Client: The target is a DUF3800 domain-containing protein from the Microgenomates group.

Target sequence: MTKKLYCYVDETGQDTEGDIFIVSVVVPKDRDTLLSYLEQVEIRSGKGKFKWGRARPVKRLSYLKTVLSQKKFPFKIYYSLYKNTKEYKTLTILTIAKTVQSIPVYKQYKFMIYVDGLGEKDQRFYGAQLHQLNIPSRRIKGIKRDESNALIRFADSMCGFLRDLTESKGKDKELQSLYKVAVKNSLLIKI

Starting minibinder: DDFDEAKELIEILEKKVKKDHPKYEDNVEDFKEIVDKNKDNKGEKPAKALIKLVLRLLKAIEKKI

Consultant: All structures and outcomes here are computed, and none is confirmed by experiment.

Client: Hypothetically, would R56K make the binder worse or better at binding the target?

Consultant: Neither, by prediction, so the starting design remains the running best. The binder's Arg56, in helix 3, only grazes the target's Glu87, Thr90 and Phe125. Lysine still grazes the first two and keeps the positive charge near Glu87, which may be why little changes.

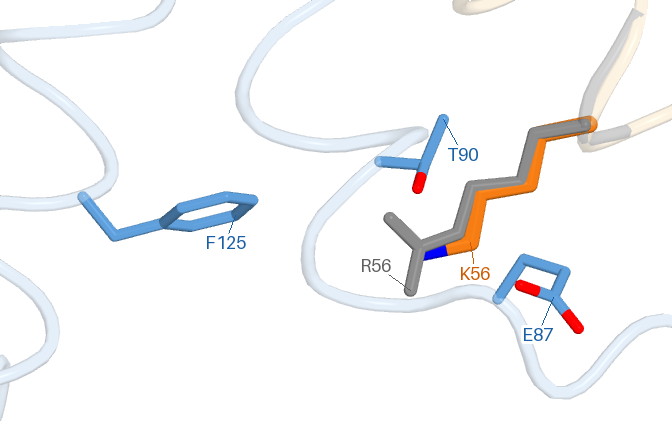
R56K near target Glu87, Thr90 and Phe125, with the old side chain gray, the new one orange and target residues blue. In every panel, a dashed line is a polar contact in that particular model; the discussion ignores those that don't recur across predictions.

Client: Tell me whether the L57M/A60D variant gains or loses predicted affinity.

Consultant: It loses a great deal, and no reliable complex emerges. In binder helix 3, Leu57 originally rests against the target's Glu87, Thr90 and Leu91, and Ala60 against Glu87. Aspartate could repel that glutamate, or methionine could fit less well, but the effects can't be separated.

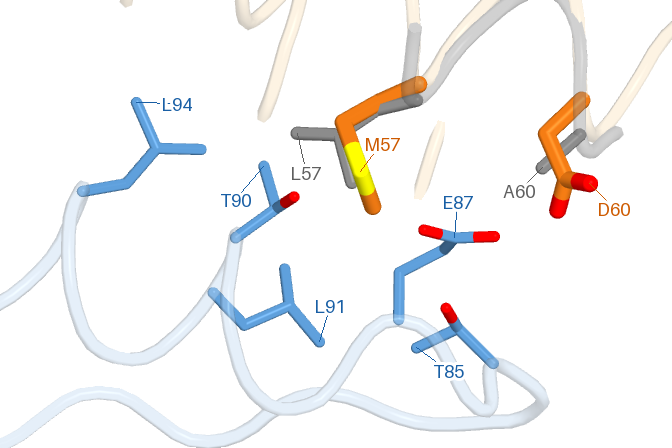
L57M/A60D with target Glu87, Thr90 and Leu91.

Client: Does P46K strengthen or weaken the modelled complex?

Consultant: It weakens it. The binder's Pro46, early in helix 3, touches the target's Leu133 and Asn134. Lysine keeps Leu133 but trades Asn134 for Gln101. A compact, rigid ring probably suits this spot better than a flexible, charged chain.

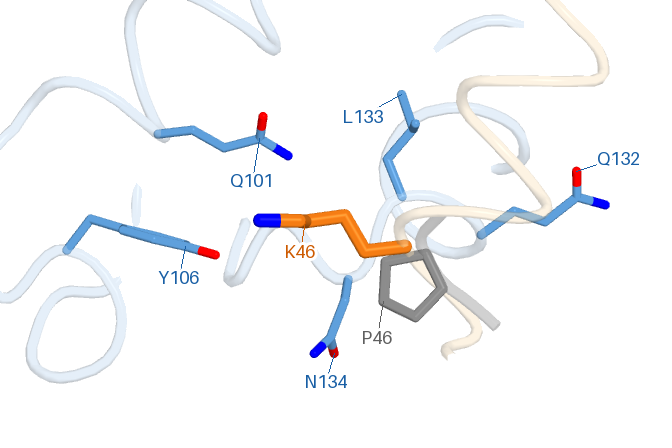
P46K with target Gln101, Leu133 and Asn134.

Client: Would L50K make predicted binding worse or better?

Consultant: Worse. Leu50, in binder helix 3, makes a hydrophobic contact with the target's Leu133. Lysine gives that up for a hydrogen bond to the target's Gln101, apparently too little to repay the lost nonpolar contact.

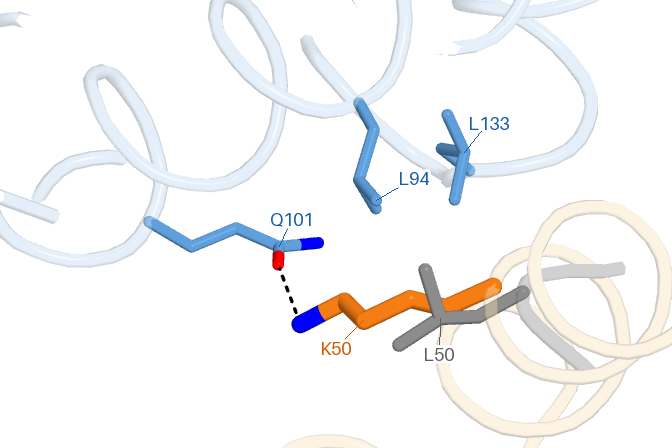
L50K with target Leu94, Gln101 and Leu133.

Client: Tell me whether A49R is expected to gain or lose affinity.

Consultant: It is expected to lose much of it. Ala49, in binder helix 3, nestles against the target's Gln132 and Leu133. Arginine keeps both and adds a hydrogen bond to Gln132, so the contacts don't explain the loss. Its bulk or charge may be awkward where a methyl group fits.

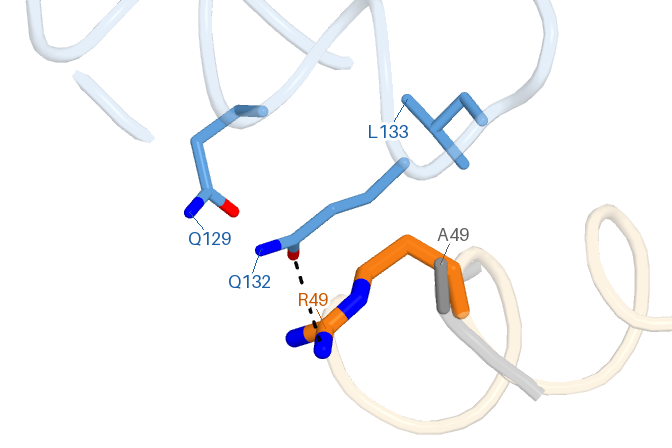
A49R with target Gln129, Gln132 and Leu133.

Client: Does L57Y strengthen or weaken the complex?

Consultant: It weakens it sharply in the prediction, leaving no trustworthy binding arrangement. This change stands alone, so binder position 57 is itself sensitive. Leucine's place against the target's Glu87, Thr90 and Leu91 may not accommodate a broad ring with a hydroxyl group.

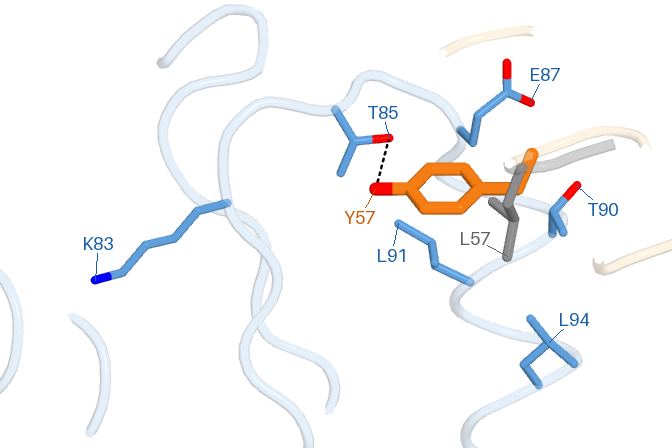
L57Y with target Glu87, Thr90 and Leu91.

Client: Hypothetically, would P46R make this a worse binder or a better one?

Consultant: Worse, as modelled. Arginine stays against the target's Leu133 and hydrogen-bonds to its Tyr106, but loses proline's contact with Asn134. Lysine loses that contact too, which suggests that reaching farther doesn't make up for proline's close fit.

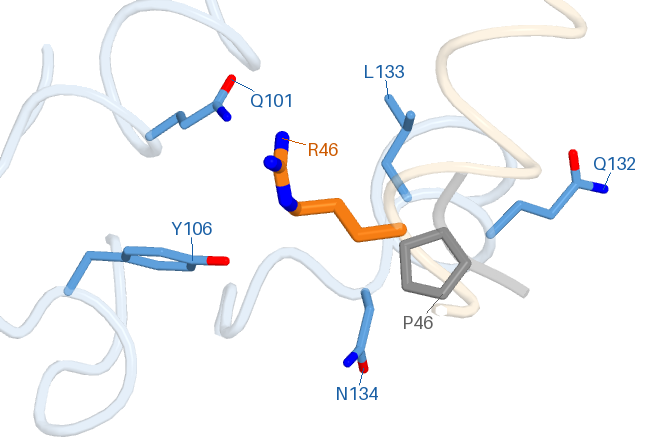
P46R with target Tyr106, Leu133 and Asn134.

Client: Tell me whether R56H gains or loses affinity.

Consultant: It loses predicted affinity. Where arginine only brushes the target, histidine hydrogen-bonds to Glu87 and sits against Thr90, so contacts alone don't account for this. Histidine is mostly uncharged, however, and since lysine is tolerated, a positive charge near the target's Glu87 may be what counts.

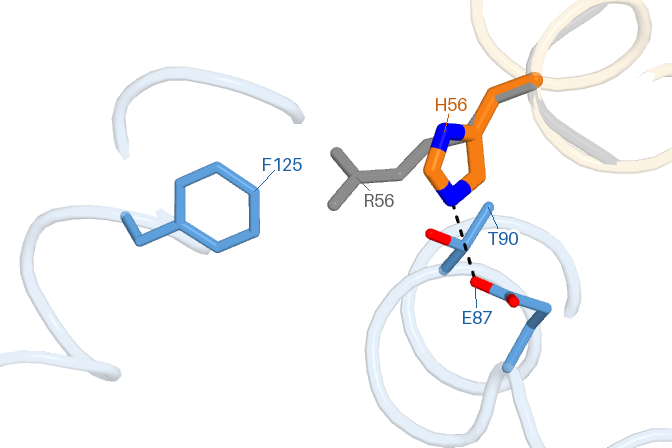
R56H with target Glu87, Thr90 and Phe125.

Client: Does L53V/L57R strengthen or weaken the modelled complex?

Consultant: It weakens it greatly, with no dependable placement of the binder. Leu53, in binder helix 3, normally meets the target's Thr90 and Leu133. Valine shortens that reach, while arginine at 57 would bring a charge beside the target's hydrophobic Leu91. Either could be responsible.

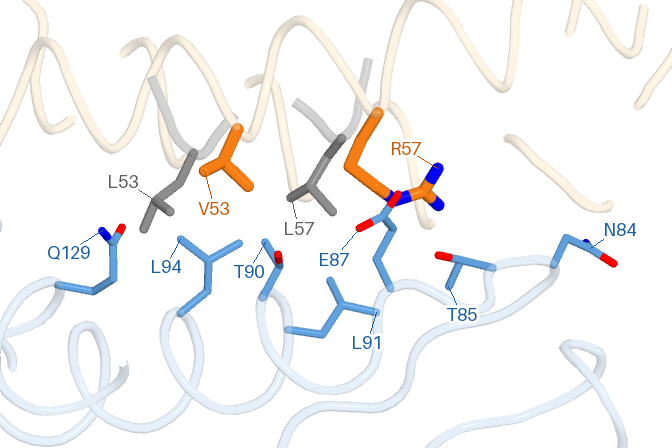
L53V/L57R with target Glu87, Thr90, Leu91 and Leu94.

Client: Would N27S/L53F make binding worse or better?

Consultant: Far worse by prediction, and the binder's position is too uncertain to read new contacts. Asn27, in binder helix 2, starts with a hydrogen bond to the backbone of the target's Lys83. Serine may fall short of it, or phenylalanine may crowd the target's Thr90 and Leu133. Neither change can be blamed individually.

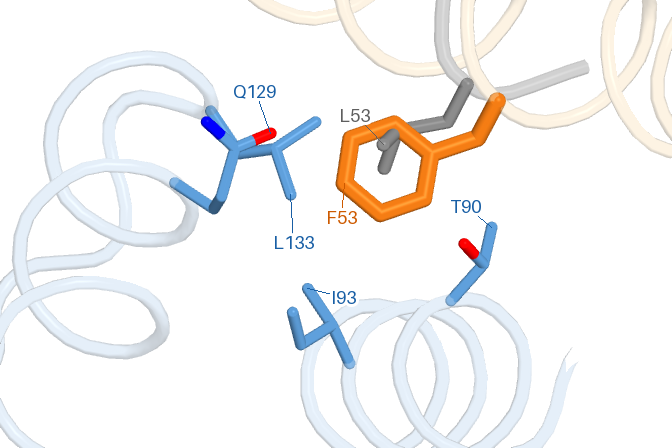
L53F with target Thr90, Ile93 and Leu133.

Client: Tell me whether the L50W variant gains or loses affinity.

Consultant: It gains predicted affinity and becomes the running best. Leucine reaches only the target's Leu133, whereas tryptophan also spreads across Leu94, Ala97, Lys98 and Gln101. Its large ring probably buries surface that leucine leaves uncovered. Elsewhere, the binder's Ile34 picks up target Lys98, and its Pro46 lets go of Leu133.

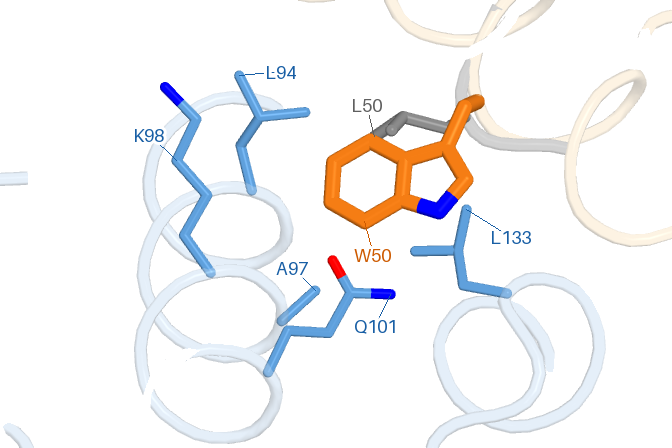
L50W with target Leu94, Ala97, Lys98, Gln101 and Leu133.

Client: Does W50Q strengthen or weaken that complex?

Consultant: It weakens it greatly in the prediction, so Trp50 stays. Glutamine touches the target's Leu133 and hydrogen-bonds to Gln101, but abandons Leu94, Ala97 and Lys98. New contacts from the binder's Phe31 and Lys45 don't rescue it. As with lysine, a polar bond seems a poor substitute for hydrophobic coverage.

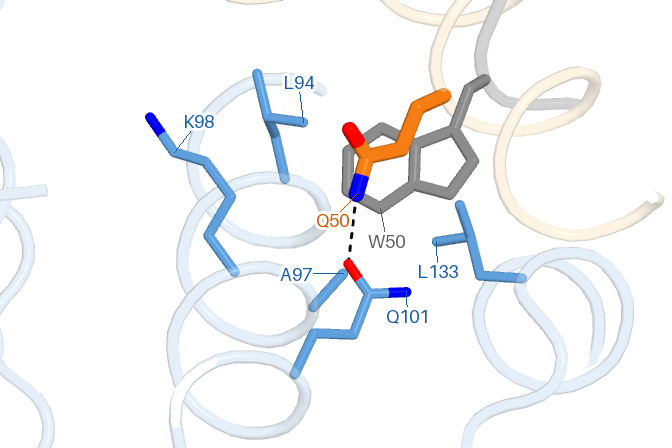
W50Q with target Leu94, Ala97, Lys98, Gln101 and Leu133.

Client: Hypothetically, would K23S/N27D make the binder worse or better?

Consultant: Better, as modelled, and this pair joins Trp50 in the running best. Both sit in binder helix 2. Lys23 touches the target's Asn84 and makes a backbone hydrogen bond with it; serine also bonds to Asn84 and leans against Lys83. Asp27 exchanges asparagine's bond to the Lys83 backbone for contact with target Tyr82.

The binder appears to resettle. Its Tyr24 and Trp50 gain hydrogen bonds to the target backbone at Asn84 and Leu133, respectively, while Phe31 and Ile34 loosen their hold. A more negative surface may suit the target's Lys83, but neither change earns the credit alone.

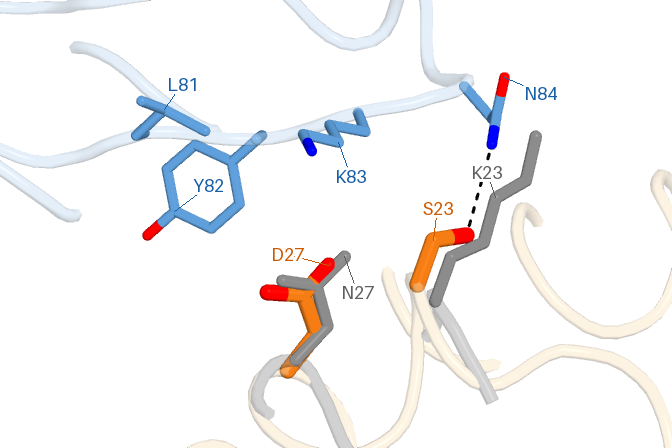
K23S/N27D with target Tyr82, Lys83 and Asn84, the old binder laid onto the new pose.

Client: Tell me whether I34W/L57V gains or loses predicted affinity.

Consultant: It loses heavily. Ile34, in binder helix 2, now only skims the target's Leu94, and tryptophan finds no lasting contact. Valine at 57 keeps target Leu91 but drops Glu87 and Thr90. A salt bridge that the binder's Arg56 makes to Glu87 in the running best also disappears. The shorter valine is a plausible cause, though it isn't isolated.

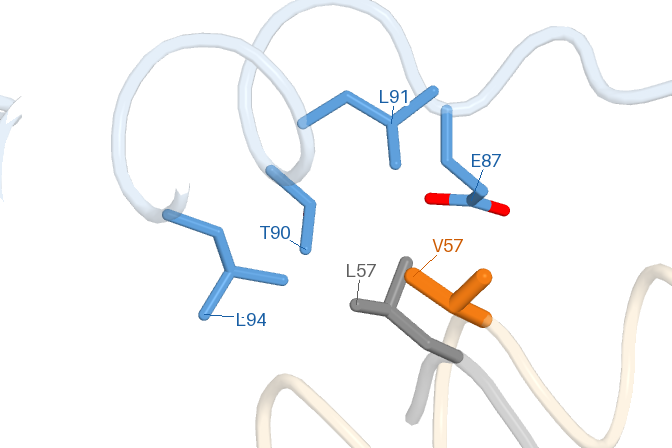
L57V with target Glu87, Thr90, Leu91 and Leu94.

Client: Does R56M strengthen or weaken the complex?

Consultant: It is predicted to weaken it greatly. In the running best, Arg56 lies against the target's Thr90 and hydrogen-bonds to it, besides pairing with Glu87. Uncharged methionine manages only a faint touch on Thr90. That fits the lysine and histidine results, pointing again to positive charge.

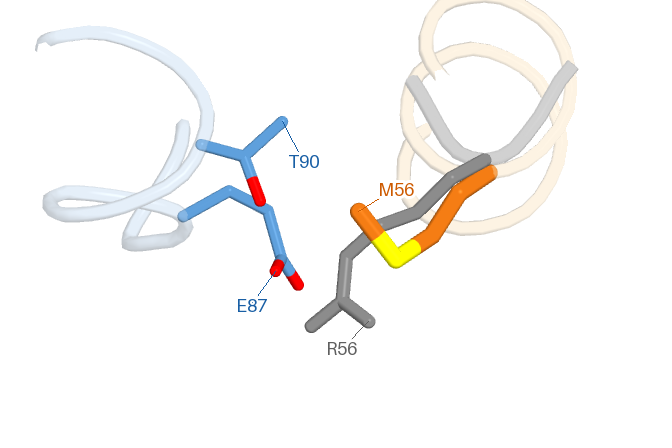
R56M with target Glu87 and Thr90.

Client: Would F31I/K64N make predicted binding worse or better?

Consultant: Worse. Phe31, in binder helix 2, brushes the target's Leu94, while isoleucine makes no stable contact. Lys64, near the end of helix 3, grazes target Asn84, and asparagine hydrogen-bonds to that residue's backbone. Meanwhile the binder's Leu53 loses target Leu133, which may outweigh the new bond. Which change causes this is unclear.

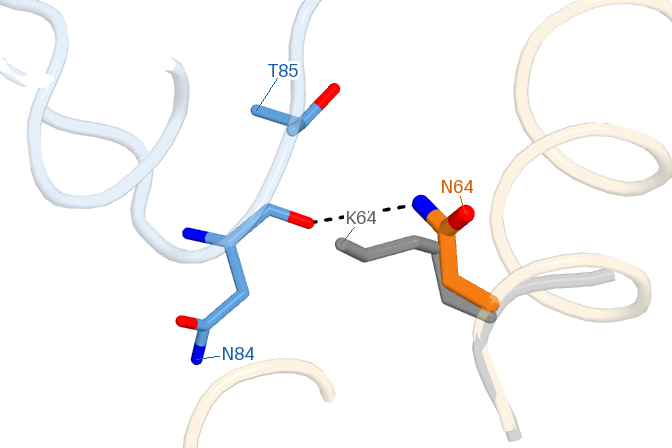
K64N with target Asn84 and Thr85.

Client: Tell me whether E25K gains or loses affinity.

Consultant: Neither; predicted affinity is about unchanged, and the running best stands. Position 25, in binder helix 2, has no consistent target contact with either side chain, which probably explains why reversing its charge matters little, even though the binder's Ser23 slips off target Lys83.

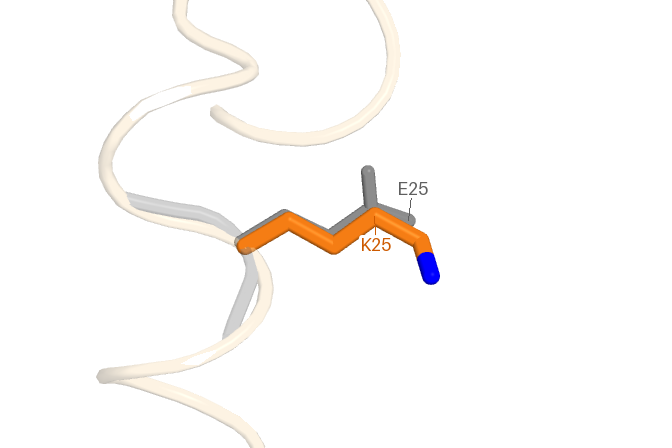
E25K, with no target residue close enough to be drawn.

Client: Which design is best overall?

Consultant: The one carrying K23S/N27D/L50W. It is predicted to bind far better than the starting design, with a confidently modelled interface.

Final sequence: DDFDEAKELIEILEKKVKKDHPSYEDDVEDFKEIVDKNKDNKGEKPAKAWIKLVLRLLKAIEKKI

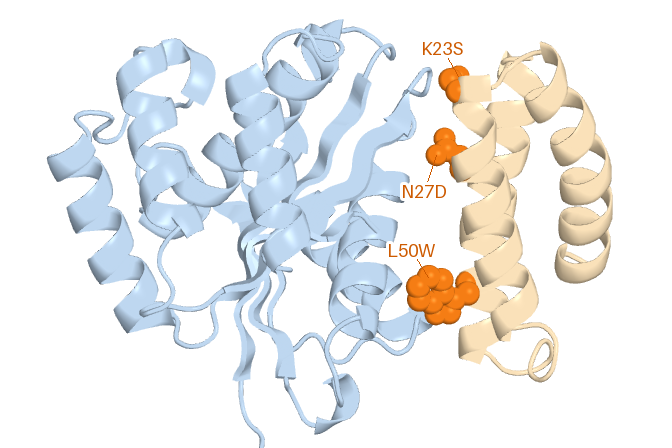
The whole final complex, with the target pale blue, the binder pale orange and side chains that differ from the start as orange spheres.

Client: What does this target want from a binder?

Consultant: The predictions favor a largely hydrophobic face on binder helix 3. Position 50 wants a large aromatic against the target's Ala97, Gln101 and Leu133. Leucines at 53 and 57 cover target Thr90, Leu91, Leu94 and Leu133, and every variant replacing either fares much worse, though usually alongside another change. Compact residues are favored at the ends of that face: Pro46 by target Asn134, Ala49 by Gln132 and, less certainly, Ala60 by Glu87.

Binder position 56 favors a positive charge for the target's Glu87. On helix 2, the short polar pair Ser23 and Asp27, together with Tyr24, suits the target stretch from Tyr82 to Asn84.

The predictions argue against long charged side chains at binder positions 46 and 49, lysine or glutamine at 50, an uncharged residue at 56 and tyrosine at 57. Above all, they warn against giving up a close hydrophobic fit for an extra hydrogen bond.